User: How does this minibinder sit on its target, a phage tail lysozyme domain-containing protein from Gluconacetobacter?

Target: MGGIDPSDLKWRVVAPVLDRLGLGGAAAVNLLTGTALVESRAARLVQDGGGPALGVWQMEPATHDALWGMLEGAEHADLQTRMARMTCTDIPRVRQLIGNLRYGCAMARVKYFFDPAPVPAAKDAVRICAYWKRVYNSALGAGVVDSVHIAAFTTAIRA

Starting binder: MKAARYVLYYSSEEKSFAVYDNETEEITRITREQAIAFYAKYGDDAEKLSVKALDGESSEKIESVRRER

A model of the two together, with the target as the first chain:
Amino acid sequence: MGGIDPSDLKWRVVAPVLDRLGLGGAAAVNLLTGTALVESRAARLVQDGGGPALGVWQMEPATHDALWGMLEGAEHADLQTRMARMTCTDIPRVRQLIGNLRYGCAMARVKYFFDPAPVPAAKDAVRICAYWKRVYNSALGAGVVDSVHIAAFTTAIRA
Amino acid sequence: MKAARYVLYYSSEEKSFAVYDNETEEITRITREQAIAFYAKYGDDAEKLSVKALDGESSEKIESVRRER
Repeated sequence: MGGIDPSDLKWRVVAPVLDRLGLGGAAAVNLLTGTALVESRAARLVQDGGGPALGVWQMEPATHDALWGMLEGAEHADLQTRMARMTCTDIPRVRQLIGNLRYGCAMARVKYFFDPAPVPAAKDAVRICAYWKRVYNSALGAGVVDSVHIAAFTTAIRA
Repeated sequence: MKAARYVLYYSSEEKSFAVYDNETEEITRITREQAIAFYAKYGDDAEKLSVKALDGESSEKIESVRRER
């Protein structure tokens, strides 16, 4: 099967990145790992069909920019600084969603950060999948949680 | 795919937010705090909210729709 090995993604990218942001913990790690699996199978760097979504976490440039706008308040200064440290200076930040796995993960985590509801329990694949669908994948329409998408989060939990 | 009721616009150039309501065809400039609250409120409904860059093309489209009312 194609794509990044889920255990490598989880433990070599997601967990360390979320820890550096101060937004970690088992539930968040499972959510972010599962988000990559369900959004791109951890294998696609751009959206199929020429759509605008970028990187393993499939974030749209408009969303990326809006999230930085939301981070500009003094109350988010520490997080803003930690996010900036994930970037390099030689390409635009939005372009880094494609190939900078640490940054792609960090931006996806920030999208969840701005939802007031807490991340569900770490091993509850059904509730984590529903949380992803509601908060992250709102652009796809109907808010149904299905067995295929739940399986991605089960994989993330078990990885 | 169904168009969202609301479009949250962000202009990185101006560092500002606006909300366009597809039902009323009105656009409203909002603060960062209002944008965060709006995003949190409507992020629960994929058919309620989409996020777009506010650029010349988007602005012209919004103004064009207003004139057709």

Expert: All structures and outcomes here are computed, with nothing measured. The binder's Y10 and F17, on neighbouring strands, lie against the target helix bearing A66 and G69. Its first helix sets I36 and Y39 against target M70 and F114, while its R32 forms a salt bridge with target E75.

User: Does binding get better or worse with binder substitutions K15R, A35Q and A40I? K15 pairs with target E72, A35 grazes M70, and A40 rests on P116.

Expert: Much worse, by prediction. No reliable pose emerges, so the cause is unclear. The start remains the incumbent, the best design so far.

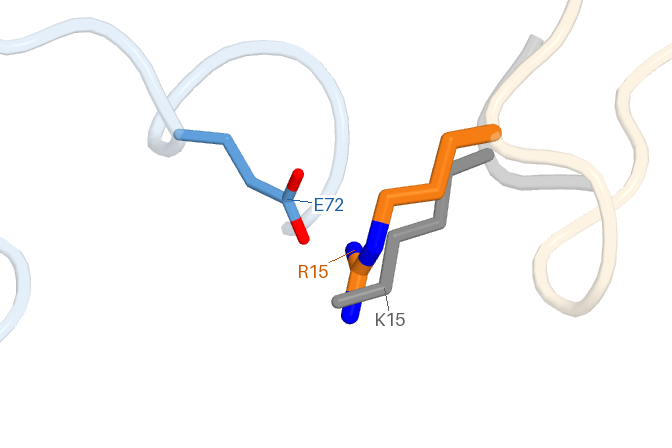
K15R overlaid on the earlier pose near target E72, with the old side chain gray, the new orange and target residues blue. Only one of the repeated predictions is pictured each time, with dashes for its possible hydrogen bonds; the text goes by what most predictions agree on, which may be fewer bonds.

User: Categorise A3K with K48I: enhancing, reducing or neutral? Neither original residue touches the target steadily.

Expert: Strongly affinity-enhancing, as modelled, and this mutant becomes the incumbent. I48 settles against target A62 and T63, while K3 grazes L140. The pose shifts: binder A4 reaches L140, and D44 trades packing on R134 for S138 and a backbone hydrogen bond with A139. Binder V51 leaves A62. Isoleucine plausibly suits that small, uncharged patch better than lysine, though neither substitution is tested alone.

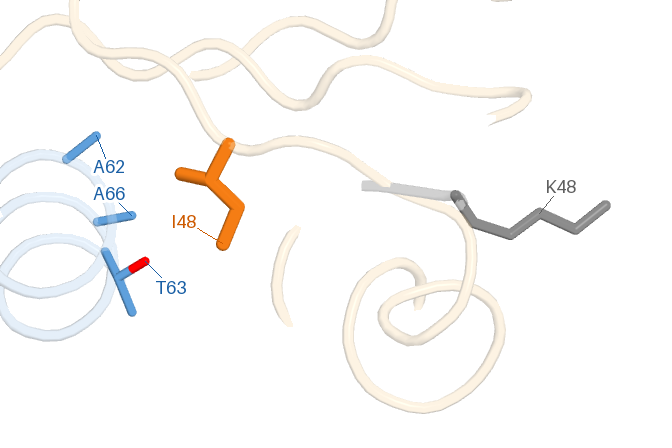
K48I beside target A62, T63 and A66, with the old binder overlaid on the new pose.

User: Which way would A46K and R69D move binding? A46 brushes target L140, and R69 forms a salt bridge with target E39.

Expert: Sharply downward, by prediction. K46 pairs with target E60, but D69 loses E39, which probably repels it. The binder shifts, regaining V51's contact but losing those of A4 and D44 with the target's S138–L140 loop.

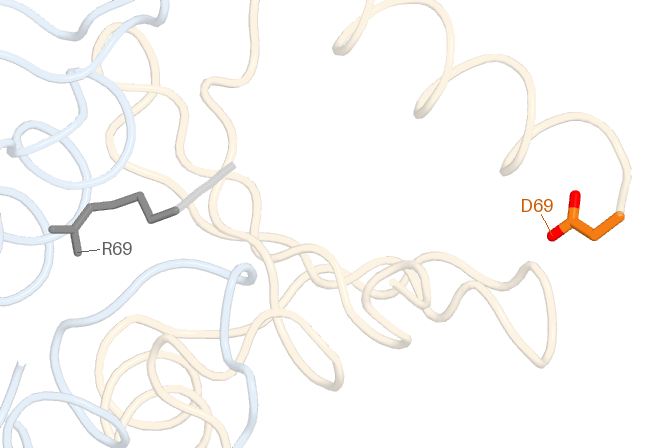
R69D, with the old binder overlaid on the new pose and no target residue close enough to draw.

User: Are Y10H, L49V and V65L deleterious? Y10 covers target D65, A66 and G69, while L49 grazes A62 and V65 grazes E60.

Expert: No, they are predicted to help, and join A3K and K48I in the incumbent. H10 keeps target D65 and A66 but not G69, V49 still grazes A62, and L65 has no steady partner. Binder S50 also loosens from A62. These contacts do not explain the gain.

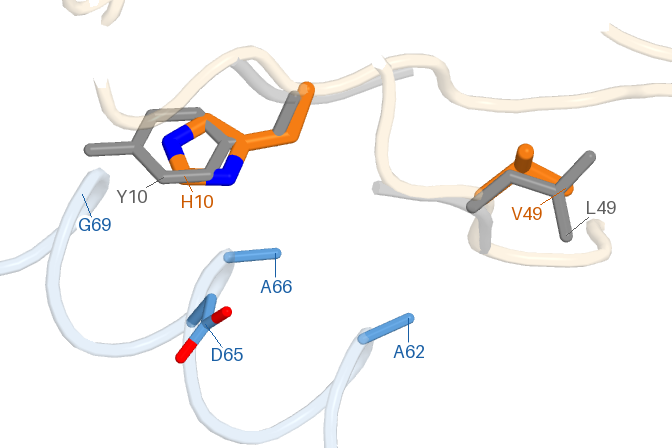
Y10H and L49V with target A62, D65, A66 and G69.

User: Predict how K3L, L8I and E47M shift affinity. K3 and E47 skim target L140, and L8 skims M70.

Expert: Predicted affinity drops steeply. None of the new residues holds a contact, and the pose shifts. Binder A4 and D44 lose contacts with the target's S138–L140 loop, which may be the greater cost.

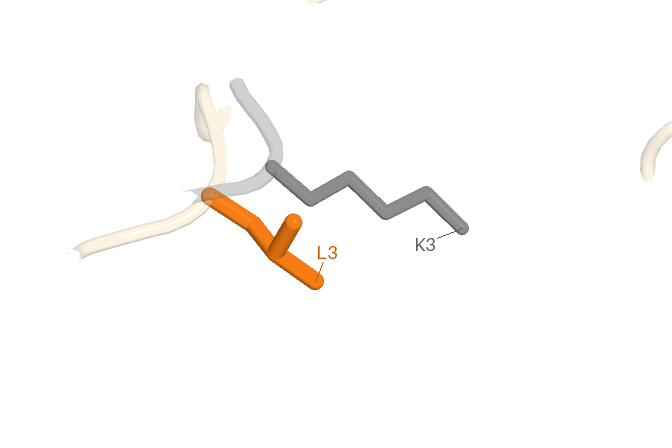
K3L, with no target residue near enough to show.

User: Is binding better or worse with I36G and Y39W? Both original residues press on target M70 and F114, and Y39 also meets K111.

Expert: Far worse, as computed. G36 hardly reaches M70, W39 keeps M70 and K111, and binder I48 adds A66. Both substituted positions lose target F114, suggesting that covering this aromatic ring matters.

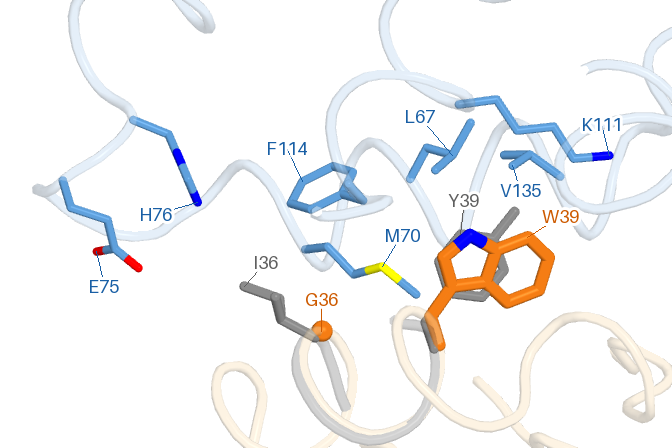
Y39W and I36G near target M70, K111 and F114.

User: How would you class H10W, I36K and A40E? H10 lies on target D65 and A66, I36 on M70 and F114, and A40 on P116.

Expert: As strongly reducing predicted affinity. The mutant cannot be placed with confidence. Putting charges against a nonpolar patch is a likely penalty, though the bulky tryptophan may contribute.

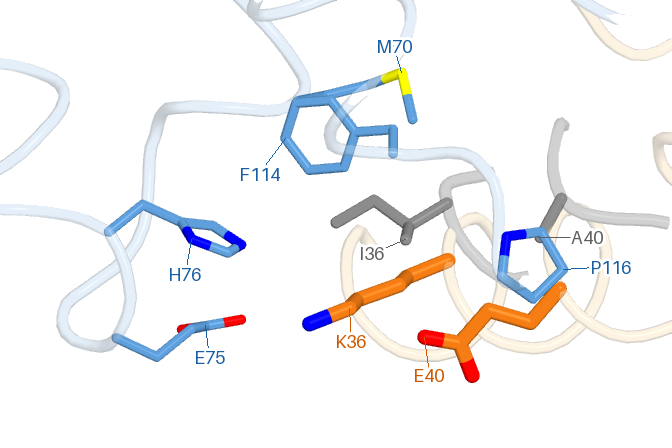
I36K and A40E near target M70, F114 and P116.

User: Where would K2R, S12A and F17S take binding? K2 brushes target L140, S12 brushes D65, and F17 covers A66, G69 and M70.

Expert: Far downward in the prediction, with no dependable pose. Serine probably cannot replace a broad ring lying against the target helix, although that substitution is not isolated.

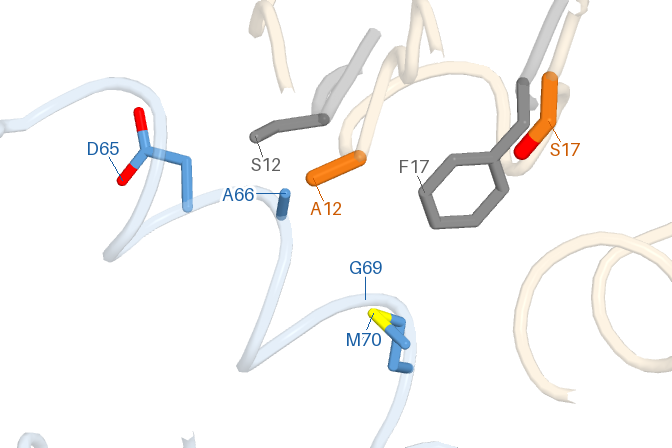
F17S and S12A with target D65, A66, G69 and M70.

User: Do A4L, L8F and I36M harm binding? A4 rests on target L140, L8 grazes M70, and I36 meets M70 and F114.

Expert: Yes, the expected harm is large, and the pose is unresolved. All three stay hydrophobic, so size and shape may be the trouble.

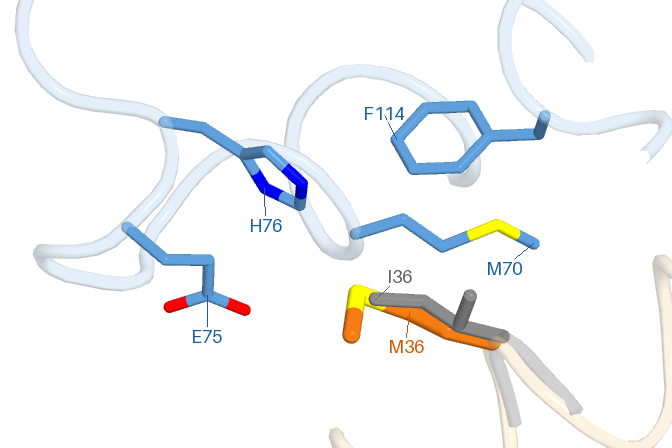
I36M overlaid on the earlier pose near target M70, E75, H76 and F114.

User: What shift do you predict for A4V and A40M? These alanines touch target L140 and P116, respectively.

Expert: A large drop in modelled affinity. Both keep their partners, and binder I48 adds A66, but R32 loses target G73 and D44 loses its S138 packing and backbone-to-backbone bond with A139. Larger side chains may hold neighbouring contacts apart.

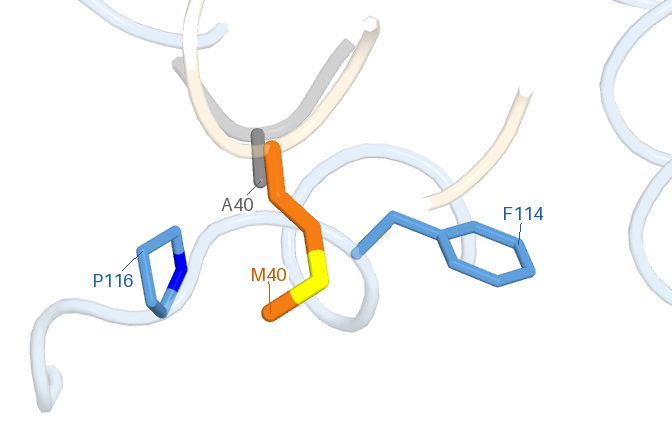
A40M beside target F114 and P116.

User: Do H10M, S12R and F17Y improve or worsen binding? H10 meets target D65 and A66, S12 skims D65, and F17 spans A66, G69 and M70.

Expert: They greatly worsen predicted binding, leaving no trustworthy pose. Tyrosine's hydroxyl may fit poorly where phenylalanine sits, but either accompanying substitution could be responsible.

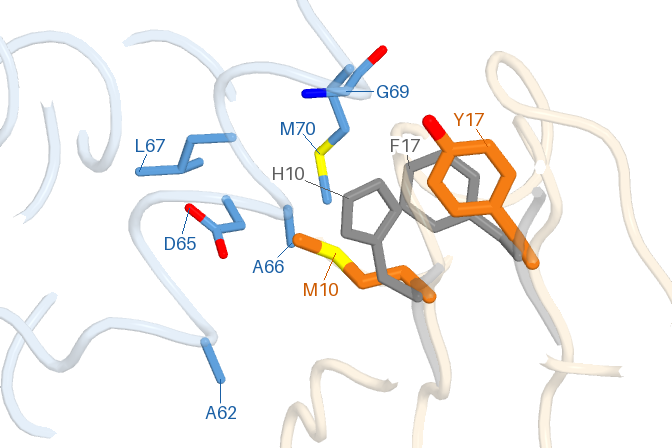
F17Y and H10M overlaid on the earlier pose near target D65, A66, G69 and M70.

User: Categorise L8G, I36V and Y39Q. L8 grazes target M70, I36 and Y39 cover M70 and F114, and Y39 reaches K111.

Expert: Heavily affinity-reducing, by prediction, with placement uncertain. Each removes nonpolar surface, probably thinning the cover over M70, and glycine may also destabilise the binder's strand.

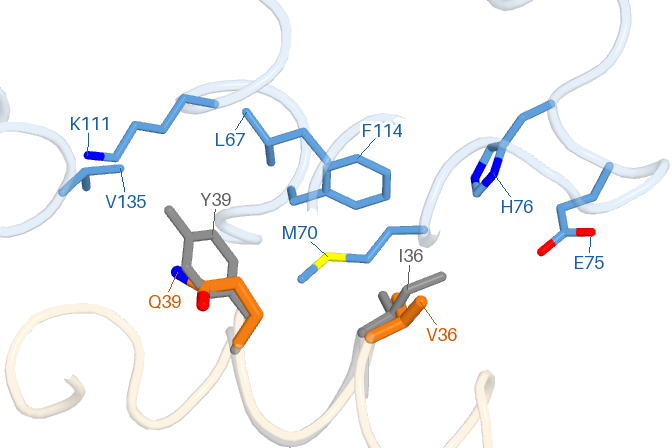
Y39Q and I36V overlaid on the earlier pose near target M70, K111 and F114.

User: In what direction would K15T, I48R and S50D move binding? K15 leans on target E72, I48 on A62 and T63, and S50 brushes A62 and D65.

Expert: Steeply downward, as modelled, without a credible pose. Arginine returns a positive charge to position 48, which may prefer a nonpolar residue, while D50 could repel target D65.

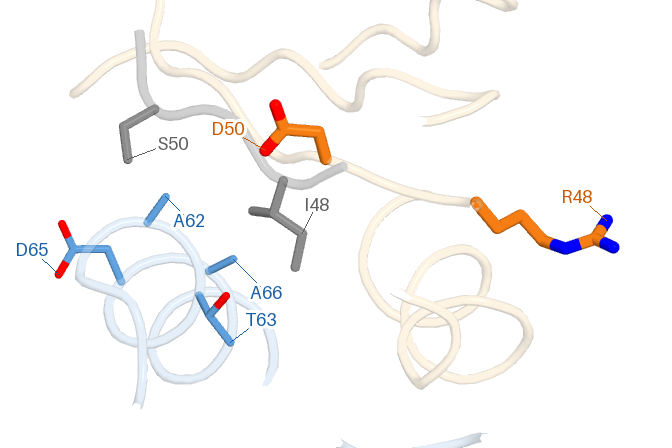
I48R and S50D overlaid on the earlier pose with target A62, T63, D65 and A66.

User: Is A40R with S50N deleterious? A40 sits on target P116, and S50 lightly touches A62 and D65.

Expert: Yes, predicted binding weakens. R40 lies against target F114 and P116 and hydrogen-bonds to F114's backbone, and N50 meets A62. However, binder R32 loses G73, so the added contacts may come at the expense of fit nearby.

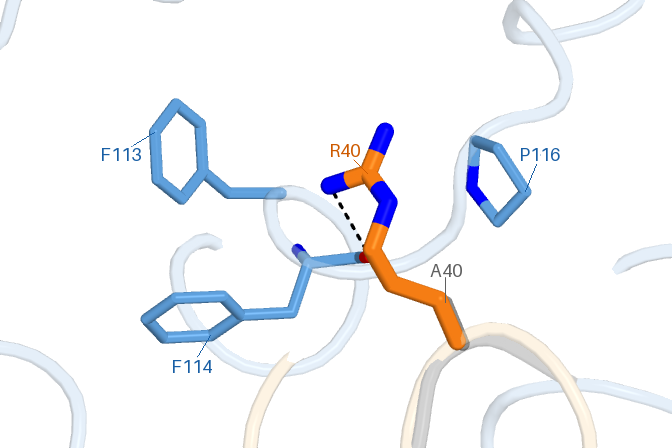
A40R with target F113, F114 and P116.

User: Predict the direction for A40R with E47Y. A40 contacts target P116, and E47 just reaches L140.

Expert: Downward; affinity is expected to fall. R40 keeps P116 and again bonds to F114's backbone, while Y47 rests on L140. Binder R32 loses target G73 here too, as in the A40M mutant, which points to bulk at position 40.

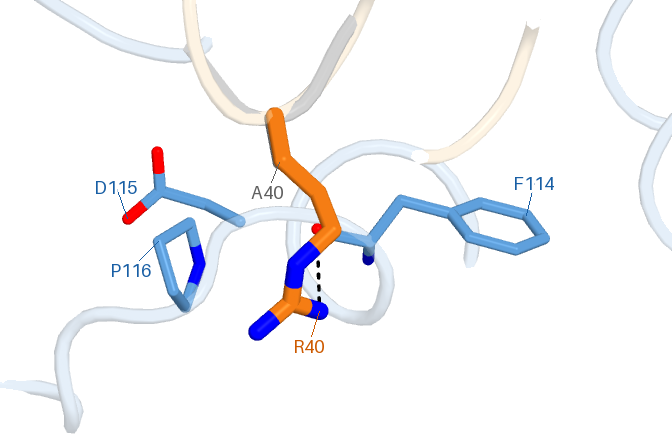
A40R with target F114, D115 and P116.

User: Better or worse with L8F, R32L and Y39M? L8 skims target M70, and Y39 meets M70, K111 and F114. R32 lies along G69, M70, E72 and G73, bonding to M70's backbone and pairing with E75.

Expert: Much worse, as computed, and no pose is convincing. Leucine can make neither of arginine's polar bonds, which is probably part of the loss.

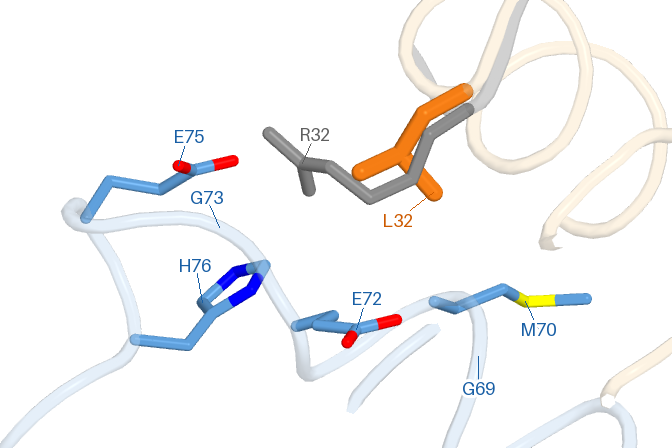
R32L overlaid on the earlier pose near target M70, E72, G73 and E75.

User: Which category fits H10Y, F17I and Y39F? H10 touches target D65 and A66; F17 touches A66, G69 and M70; Y39 touches M70, K111 and F114.

Expert: Strongly affinity-reducing in the prediction, with no settled pose. The starting design docks with Y10, so the loss of F17's ring or Y39's hydroxyl is more suspect.

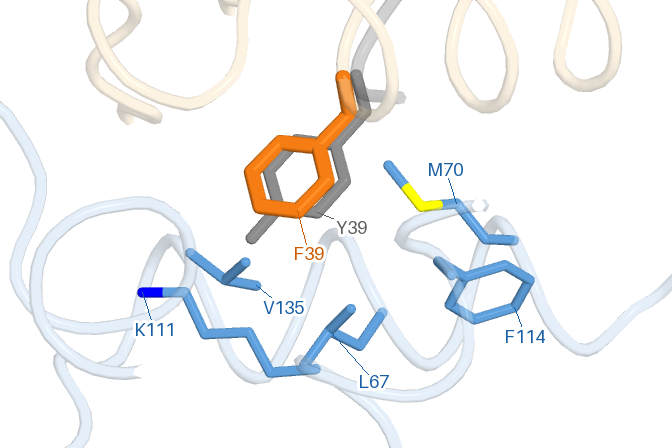
Y39F near target M70, K111 and F114.

User: Are H10W, I36V and Y39L detrimental? H10 lies against target D65 and A66, while I36 and Y39 share M70 and F114, with Y39 also on K111.

Expert: Yes, severely, by prediction, and the pose is uncertain. Smaller helix residues may underfill the hydrophobic patch, or tryptophan may crowd the target helix.

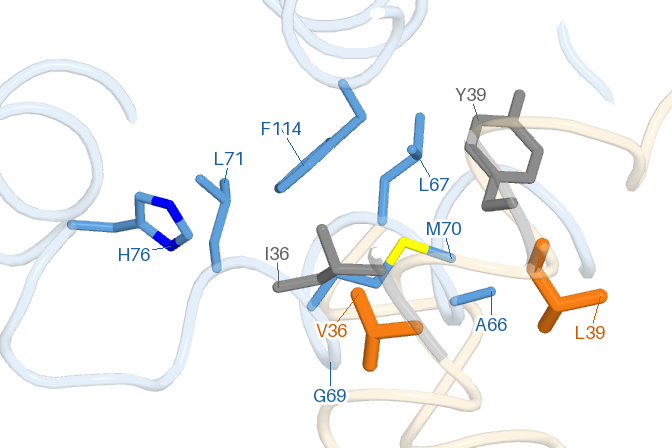
Y39L and I36V overlaid on the earlier pose near target L67, M70 and F114.

User: Which design comes out best?

Expert: The incumbent carrying A3K, Y10H, K48I, L49V and V65L has a confidently modelled interface and is predicted to bind far better than the start.

Its sequence: MKKARYVLYHSSEEKSFAVYDNETEEITRITREQAIAFYAKYGDDAEIVSVKALDGESSEKIESLRRER

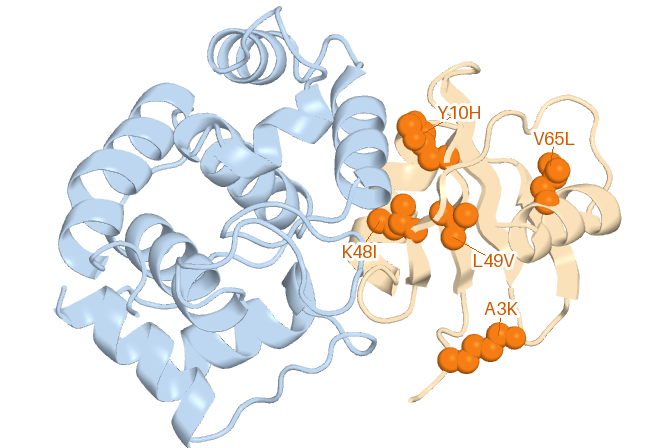
The whole final complex, with the target pale blue, the binder pale orange and side chains that differ from the start as orange spheres.

User: What does this target want from a binder?

Expert: The predictions favor close hydrophobic cover of target M70 and F114 by the binder's I36 and Y39, with F17's ring on the A66–M70 stretch and nonpolar I48 against A62 and T63. Around these, they favor binder R32 for target E75 and M70's backbone, H10 against D65 and A66, and D44 hydrogen-bonded to A139. Small alanines at binder positions 4 and 40 appear to suit L140 and P116.

They disfavor enlarging those alanines, putting charge at 36 or 48, and replacing F17, R32, I36 or Y39, even where the chemistry is similar. Because the substitutions come in groups, each preference is an inference. Extra contacts appear to be a poor trade when they loosen the hold on the target's G73 or its S138–L140 loop.